Designing an antibody Fv against L-dopachrome isomerase

Target, bacterial L-dopachrome isomerase: MPFLKIQTNLPLSKKAERTVLRTASTLVAEELDKPEDLVMVALQPNTPMLFAGSDEPVAFLELKAIGLPVRKTRRLSEALCNLVEEHLGIPPSRVYVKFITVPKGMWGWKGDTF

Starting heavy (HC) and light (LC) chains, each numbered sequentially: VH: QVQLQESGPGLVKPSETLSLTCTVSGGSINSRRVSWGWIRQPPGKGLEWIGSIFVRFFDYYNPSLKSRVTISVDTSKNQFSLKMNSMTAADTAVYYCARAERSKGRSEDVSPWLVYDYWGQGTLVTVSS VL: QSALTQPPSVSGAPGQRVAISCTGSSANIGYRGHVHWYQQLPRTAPKLLIYGNEPYNSGVPDRFSGSQSGTSASLVITGLQPEDEADYFCQSLDINESLKVFGTGTKVTVL

Computed backbone of the complex, before any changes:
């Protein structure tokens, strides 16, 4: 039930997209101690973006999860920034990560809620 | 101060597996802020990145080498290792271990990036019968 | 897999200016990622020299600087000194291959 969305202004090849998606899925599962079977990752390259008045490489990440504890967000931000820098070359100073905790009853799956 | 030292055999036979170890002193290998890497340099030639690992996060490799390379970590010994299968004469090179950490440049306007700021002395590996 | 292209050698007299080119593609230098430069003295490990386009730390003389434009980068040494005789390698990230790519290397000779 974690969902990670990654938006960037970078153009990416299909190979790069697959690499980022696979790495991000494993990372989120491991950091949240969740089975990867319940992890979803979406990647949106080629998005027009401006940050601090600049169109230099930039990324916006959003991680939604049921019961996401605030105490984990610093470590998650570090891990996600490491991934984005190593694979996309975007420095942490140009990355926002937004965290959203969700109650079980507000997350649907299989036509039901958790 | 962090120091890195490569160790392993200087001679490997063709088709065999290379195993190298990098011992880290003066700092912990178990850091979420640091990437550990292996780079090689054939004699008289340029540098080739082999692969990198963030401990507990992820590893990734040069696509041309990926099928035969593994990087692993032993946090209890403060070491990380390179294993490379199916060695050939073309793999003869100096092998370096290195640490990448975010560094601010001299200018406050330069954003921090992961850069290889500490290198081992290198170890020559010769592939010969 | 691509390497960044550098001239095999450049030379200059002490006090002169030399420039080393580093040519890549839209997947590395061209996406406006930062380019790093390493100095390798004879029989030693590479040493980080240029971080982005600036000297890495106070141990790097101000006569070293970097720049980049389009798919190319340049290392400039002003006031060339005998101790600058070394091999120089550029490095970038290829975002299509997730590959840390180095340049082919340039030997600087001080005449």
């Amino acid at each position: 039930m974690p969902f990670l969305k990654i938006q960037t202004n970078l153009p990416l090849s299909k190979k790069a997209e697959r690499t980022v998606l696979r790495t991000a899925s494993t990372l989120v599962a491991e950091e949240l101690d969740k089975p990867e079977d319940l992890v979803m990752v979406a990647l949106q390259p080629n998005t027009p973006m401006l940050f601090a008045g600049s169109d230099e490489p930039v990324a916006f990440l959003e991680l939604k999860a049921i019961g996401l504890p605030v105490r984990k967000t610093r470590r998650l931000s570090e891990a996600l920034c490491n991934l984005v820098e190593e694979h996309l070359g975007i420095p942490p100073s140009r990355v926002y990560v937004k965290f959203i905790t969700v109650p079980k009853g507000m997350w649907g799956w299989k036509g039901d809620t958790f | 101060q962090v120091q890195l030292q490569e160790s392993g055999p200087g001679l490997v036979k063709p088709s065999e597996t290379l195993s190298l170890t990098c011992t880290v002193s003066g700092g912990s290998i178990n850091s979420r802020r640091v990437s550990w890497g292996w780079i090689r340099q054939p004699p008289g030639k340029g540098l080739e990145w082999i692969g990198s690992i963030f401990v507990r996060f992820f590893d990734y490799y040069n696509p041309s080498l990926k099928s035969r390379v593994t990087i692993s970590v032993d946090t209890s010994k403060n070491q990380f290792s390179l294993k490379m299968n199916s060695m050939t004469a073309a793999d003869t090179a100096v092998y370096y271990c290195a640490r990448a950490e975010r560094s601010k440049g001299r200018s406050e306007d330069v954003s921090p990036w992961l850069v290889y700021d500490y290198w081992g002395q290198g170890t020559l590996v010769t592939v010969s019968s | 897999q691509s390497a960044l292209t550098q001239p095999p050698s450049v030379s200059g007299a002490p006090g002169q200016r030399v420039a080393i080119s580093c040519t890549g593609s839209s997947a590395n230098i061209g996406y406006r990622g930062h380019v790093h430069w390493y100095q390798q003295l004879p029989r030693t490990a590479p040493k980080l020299l240029i971080y982005g386009n600036e000297p890495y730390n106070s141990g790097v003389p101000d006569r070293f600087s970097g720049s980049q434009s389009g798919t190319s980068a340049s290392l400039v040494i002003t006031g060339l000194q005998p101790e600058d005789e070394a091999d120089y390698f550029c490095q970038s990230l290829d975002i299509n291959e997730s590959l840390k790519v180095f340049g082919t290397g340039t030997k600087v000779t001080v005449l």

All structures and binding effects here are computed predictions, not measurements.

Q: In trial 1, is HC S111Q with HC P112H a favourable change for binding?

A: It is predicted to be neutral, so the starting design remains the parent. In CDR-H3, Ser111 lies against target Pro91 and hydrogen-bonds to Ser93, whereas glutamine only grazes them. Position 112 makes little contact either way. The serine's bond appears dispensable.

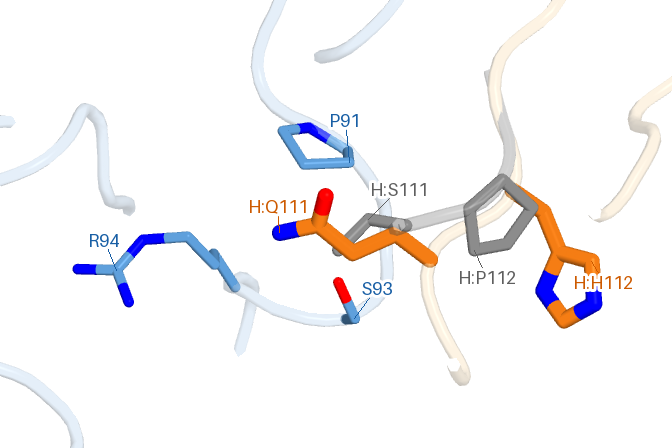
HC S111Q and P112H near target Pro91, Ser93 and Arg94, with old side chains gray, new ones orange and target residues blue. Each close-up shows one of several predicted models, with close polar atoms joined by dashes; the text counts only contacts that most of the models share.

Q: Would HC F57R, in trial 2, hurt how the binder sticks?

A: No, it should help, and this variant becomes the parent. Phe57 in CDR-H2 rests on target Leu27, Glu31 and Ala79. Arginine keeps the Leu27 and Ala79 contacts, forms salt bridges with Glu31 and Glu78, and hydrogen-bonds to the Arg75 backbone. A long stem with a positive tip probably suits this greasy patch edged with acids.

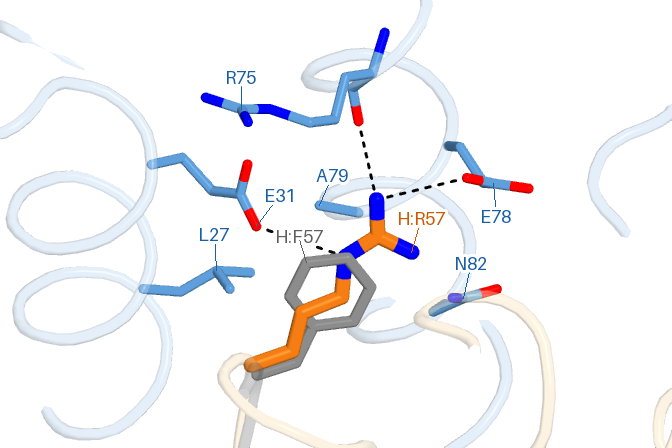
HC F57R among target Leu27, Glu31, Arg75, Glu78, Ala79 and Asn82.

Q: Does trial 3, HC S111M with LC R32H, bind more tightly or more loosely than the parent?

A: Far more loosely, by prediction, and no reliable pose emerges. The parent's LC Arg32, in CDR-L1, pairs with Asp55 and Glu56 in a target loop. Shorter, mostly uncharged histidine would struggle to do that, though methionine also removes the hydroxyl of HC Ser111.

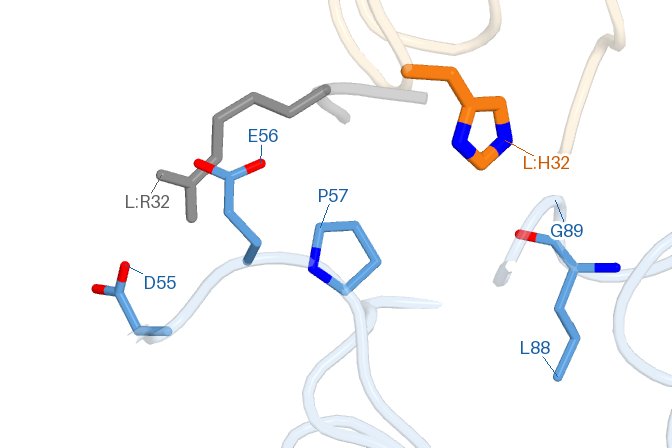
LC R32H beside target Asp55, Glu56 and Pro57.

Q: Which way does binding move in trial 4, with HC R33V and LC R32L?

A: Downward, in the model. HC Arg33 in CDR-H1 forms a salt bridge with target Glu78, which valine scarcely reaches. LC Leu32 gives up target Asp55 and Glu56 and settles against Gly89. Removing positive charge opposite acids is the likely cost, but either mutation could be responsible.

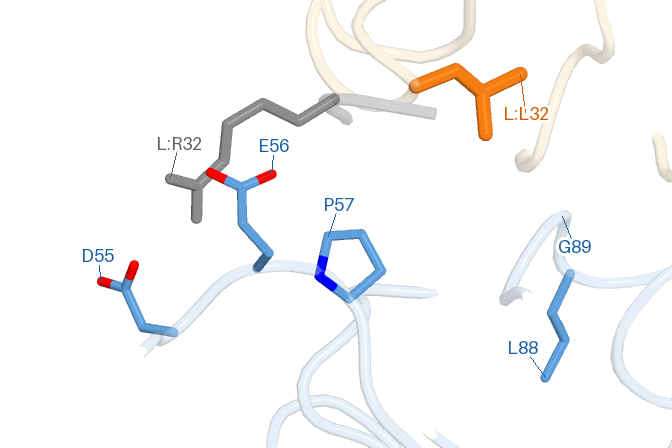
LC R32L near target Asp55, Glu56 and Gly89.

Q: Before I order trial 5, do HC R33K and HC W113M hurt binding?

A: No, they are expected to be essentially neutral, and the parent stays. Lysine still touches target Glu78, without the salt bridge. Trp113 in CDR-H3 covers target Glu85, Gly89, Ile90 and Pro91, while methionine merely brushes Glu85. Neither that bridge nor the broad ring seems essential.

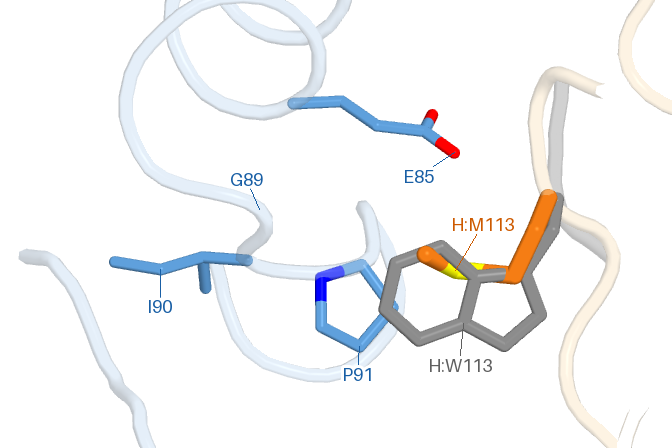
HC W113M beside target Glu85, Gly89, Ile90 and Pro91.

Q: Could you say whether trial 6, HC L114S with LC E97W, favours binding?

A: No, it is predicted to be strongly unfavourable, with no dependable pose. HC Leu114 lies against target Glu85 and Glu86, its backbone bonding to Glu85. LC Glu97 in CDR-L3 pairs with target Lys15. Serine offers less packing surface and tryptophan swaps a charge for bulk, so either might disrupt the fit.

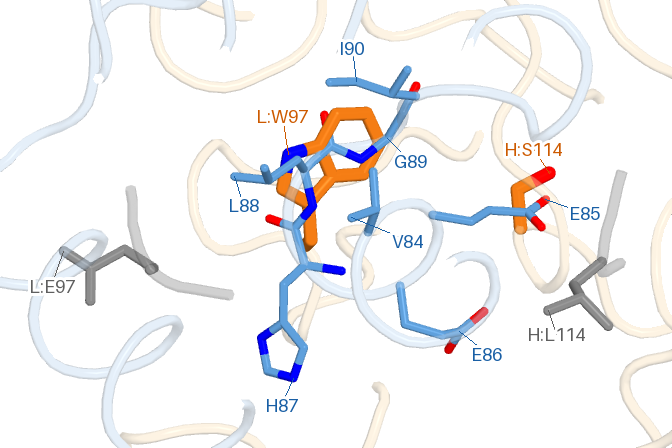
HC L114S and LC E97W, overlaid on the parent's pose, near target Glu85, Glu86 and His87.

Q: Would trial 7, HC R33K with LC K100N, weaken binding?

A: Yes, it is predicted to hurt badly, and the model cannot place the binder confidently. LC Lys100 forms a salt bridge with target Glu86 that neutral asparagine cannot replace. Since HC R33K is tolerated in trial 5, suspicion falls on K100N, although it is not tested alone.

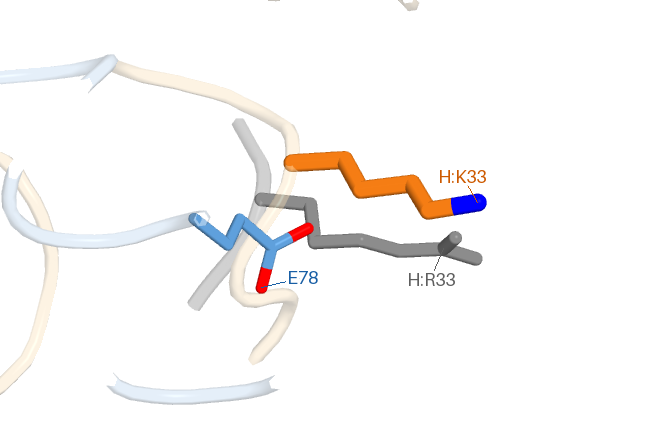
HC R33K, overlaid on the parent's pose, beside target Glu78.

Q: Is trial 8, HC F54L with HC P112D, a tighter or looser binder?

A: Much looser in the prediction, with its placement uncertain. Phe54 in CDR-H2 presses on Asn82 and Glu86 of a target helix, and leucine may cover them poorly. Pro112 hardly meets the target, but aspartate could loosen the loop and repel target Glu85. The two effects cannot be separated.

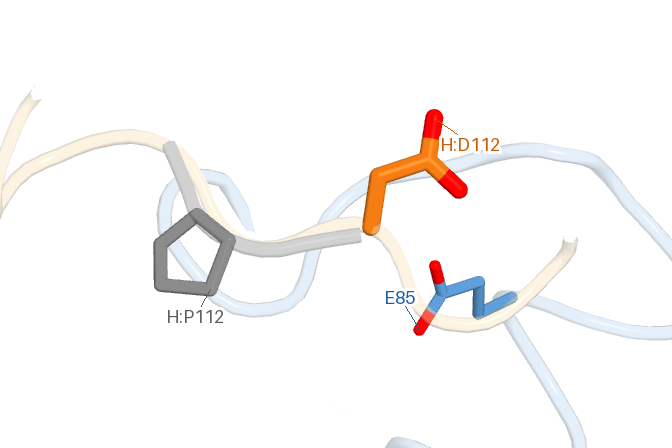
HC P112D, overlaid on the parent's pose, near target Glu85.

Q: In trial 9, where do HC F54W and LC S98V take binding?

A: Upward, by prediction, and both pass into the new parent. Tryptophan keeps the packing on target Asn82 and Glu86, and its ring NH adds a hydrogen bond to Glu86. Valine in CDR-L3 trades serine's hydrogen bond with target His87 for packing on Ala16, Thr19 and His87. Both plausibly improve the fit, so the credit is shared.

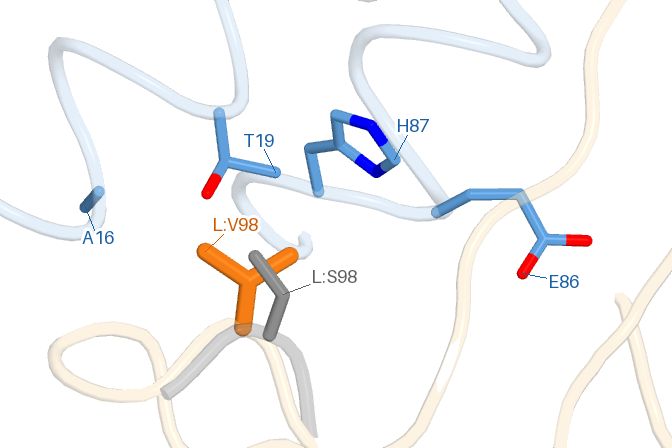
LC S98V among target Ala16, Thr19, Glu86 and His87.

Q: Before I order HC D109K for trial 10, does it harm binding?

A: No, the computed effect is essentially neutral, and it is not kept. Neither side chain at this CDR-H3 position holds a lasting contact, which probably explains why reversing the charge does so little.

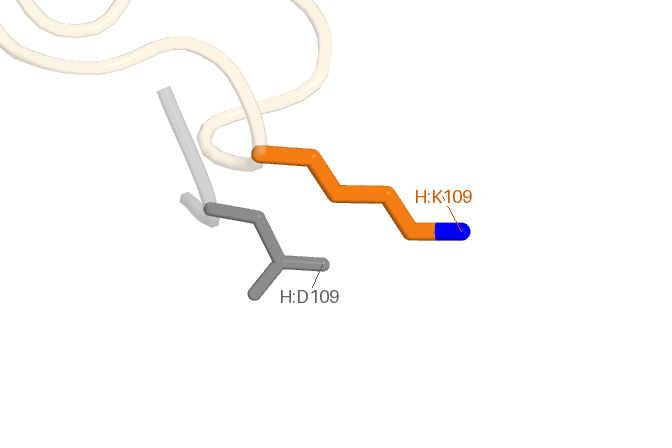
HC D109K, with no target residue near enough to draw.

Q: Is HC S35Q, in trial 11, favourable for binding?

A: No, it is predicted to be very unfavourable. Ser35 in CDR-H1 only skims target Glu86, and glutamine gains a hydrogen bond to it. However, HC Phe58 loses its packing on Glu86, and HC Tyr60 and Leu114 each lose a backbone-mediated bond to that helix. The longer side chain probably crowds its neighbours.

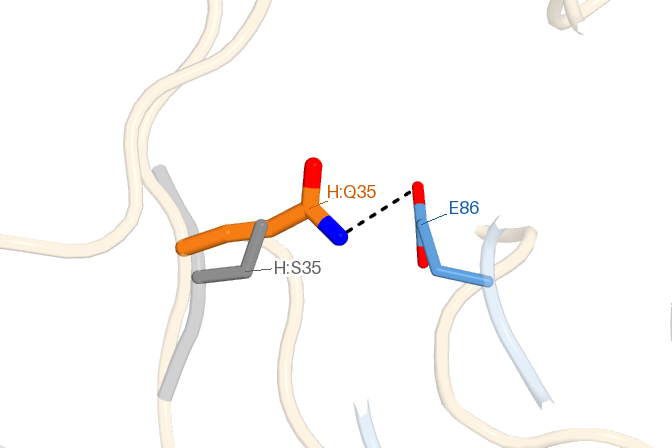
HC S35Q beside target Glu86.

Q: Would trial 12, HC V55D with HC W113G, hurt the binder's grip?

A: No, it should actually help, and both mutations join the parent. Val55 in CDR-H2 has no stable contact, while aspartate sits near the like charge of target Glu31. Glycine surrenders tryptophan's packing on target Glu85, Gly89 and Pro91. These local changes do not explain the gain, but the pose also shifts. HC Ser35 now bonds to target Glu86 and HC Trp54 reaches Thr23, while HC Arg57 leaves Leu27, Glu78 and Ala79. The binder may simply seat better, with neither mutation singled out.

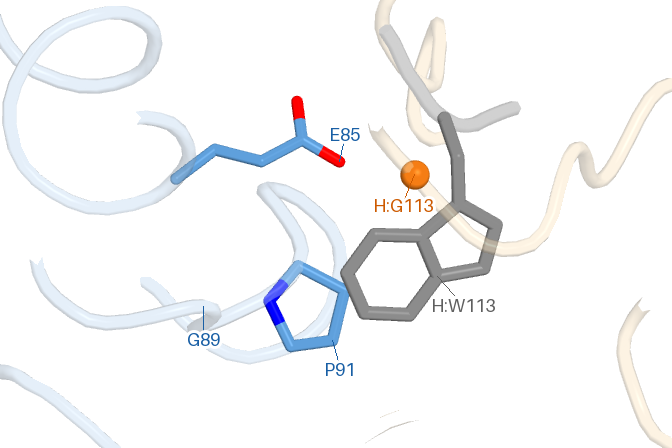
HC W113G near target Glu85, Gly89 and Pro91.

Q: Relative to the parent, is trial 13, HC G105T with HC D109K, tighter or looser?

A: Neither; predicted affinity is about the same, so the parent stands. Both CDR-H3 positions lack persistent target contacts before and after, and the contacts gained and lost elsewhere apparently balance.

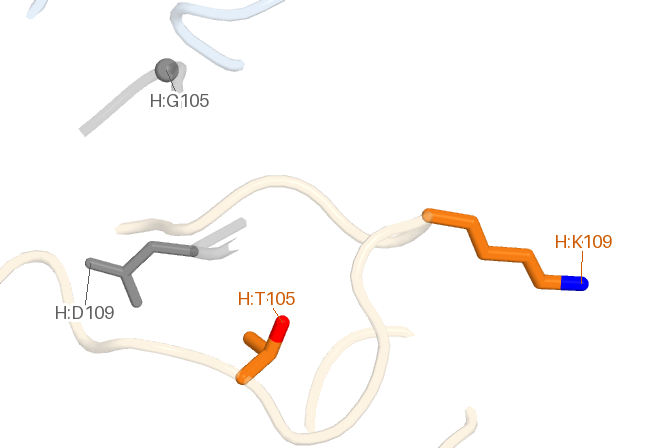
HC G105T and D109K, with the old binder overlaid on the new pose and no target residue near enough to draw.

Q: Which direction does binding move in trial 14, with HC Y60N and HC D109K?

A: Sharply downward, in the model. Tyr60 in CDR-H2 hydrogen-bonds to target Glu86 and packs against Glu86 and His87, but asparagine retains only His87. Lys109 just brushes target Pro91 and Ser93. Because D109K alone is neutral in trial 10, losing the tyrosine is the likelier cause.

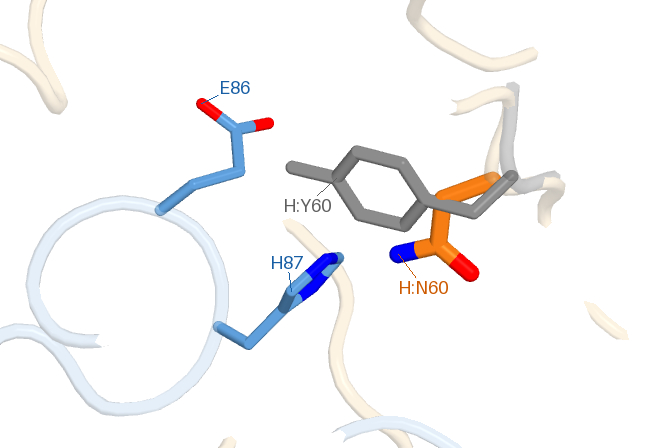
HC Y60N beside target Glu86 and His87.

The best design is that of trial 12, carrying HC F54W, V55D, F57R and W113G plus LC S98V. It is predicted to bind far better than the start, with a confidently modelled interface.

Final sequences: VH: QVQLQESGPGLVKPSETLSLTCTVSGGSINSRRVSWGWIRQPPGKGLEWIGSIWDRRFDYYNPSLKSRVTISVDTSKNQFSLKMNSMTAADTAVYYCARAERSKGRSEDVSPGLVYDYWGQGTLVTVSS VL: QSALTQPPSVSGAPGQRVAISCTGSSANIGYRGHVHWYQQLPRTAPKLLIYGNEPYNSGVPDRFSGSQSGTSASLVITGLQPEDEADYFCQSLDINEVLKVFGTGTKVTVL

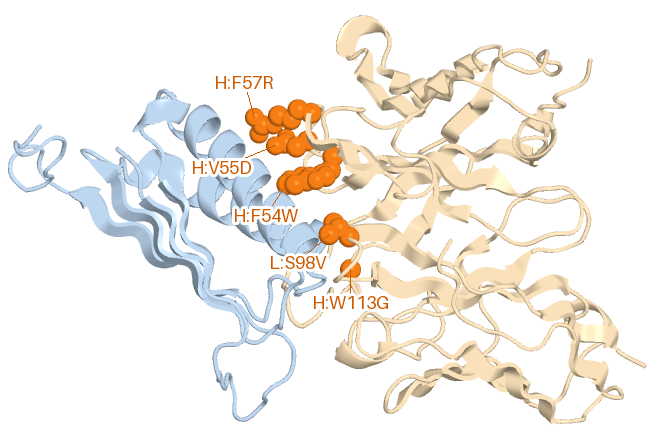
The final complex, with target pale blue, binder pale orange and side chains differing from the start as orange spheres.

The predictions favour a binder centred on the target helix bearing Glu85, Glu86 and His87. That helix suits aromatics able to donate hydrogen bonds at HC 54 and 60, a small serine at HC 35, leucine at HC 114, and positive charges at HC 102 and LC 100. The flanking acids suit arginine: HC 57 meets target Glu30 and Glu31, HC 32 meets Glu31, and LC 32 meets Asp55 and Glu56. Nonpolar side chains complete the interface, with HC Phe58 on target Leu27, LC Leu93 and Ile95 on Leu88, and LC Val98 on Ala16 and Thr19.

The same predictions argue against lengthening HC 35 and, less certainly because those mutations come in pairs, against shrinking HC 54, 60 or 114 or removing the charge at LC 32, 97 or 100. HC 113 needs no large ring, and added positive charge at HC 109, away from the target, brings no expected gain.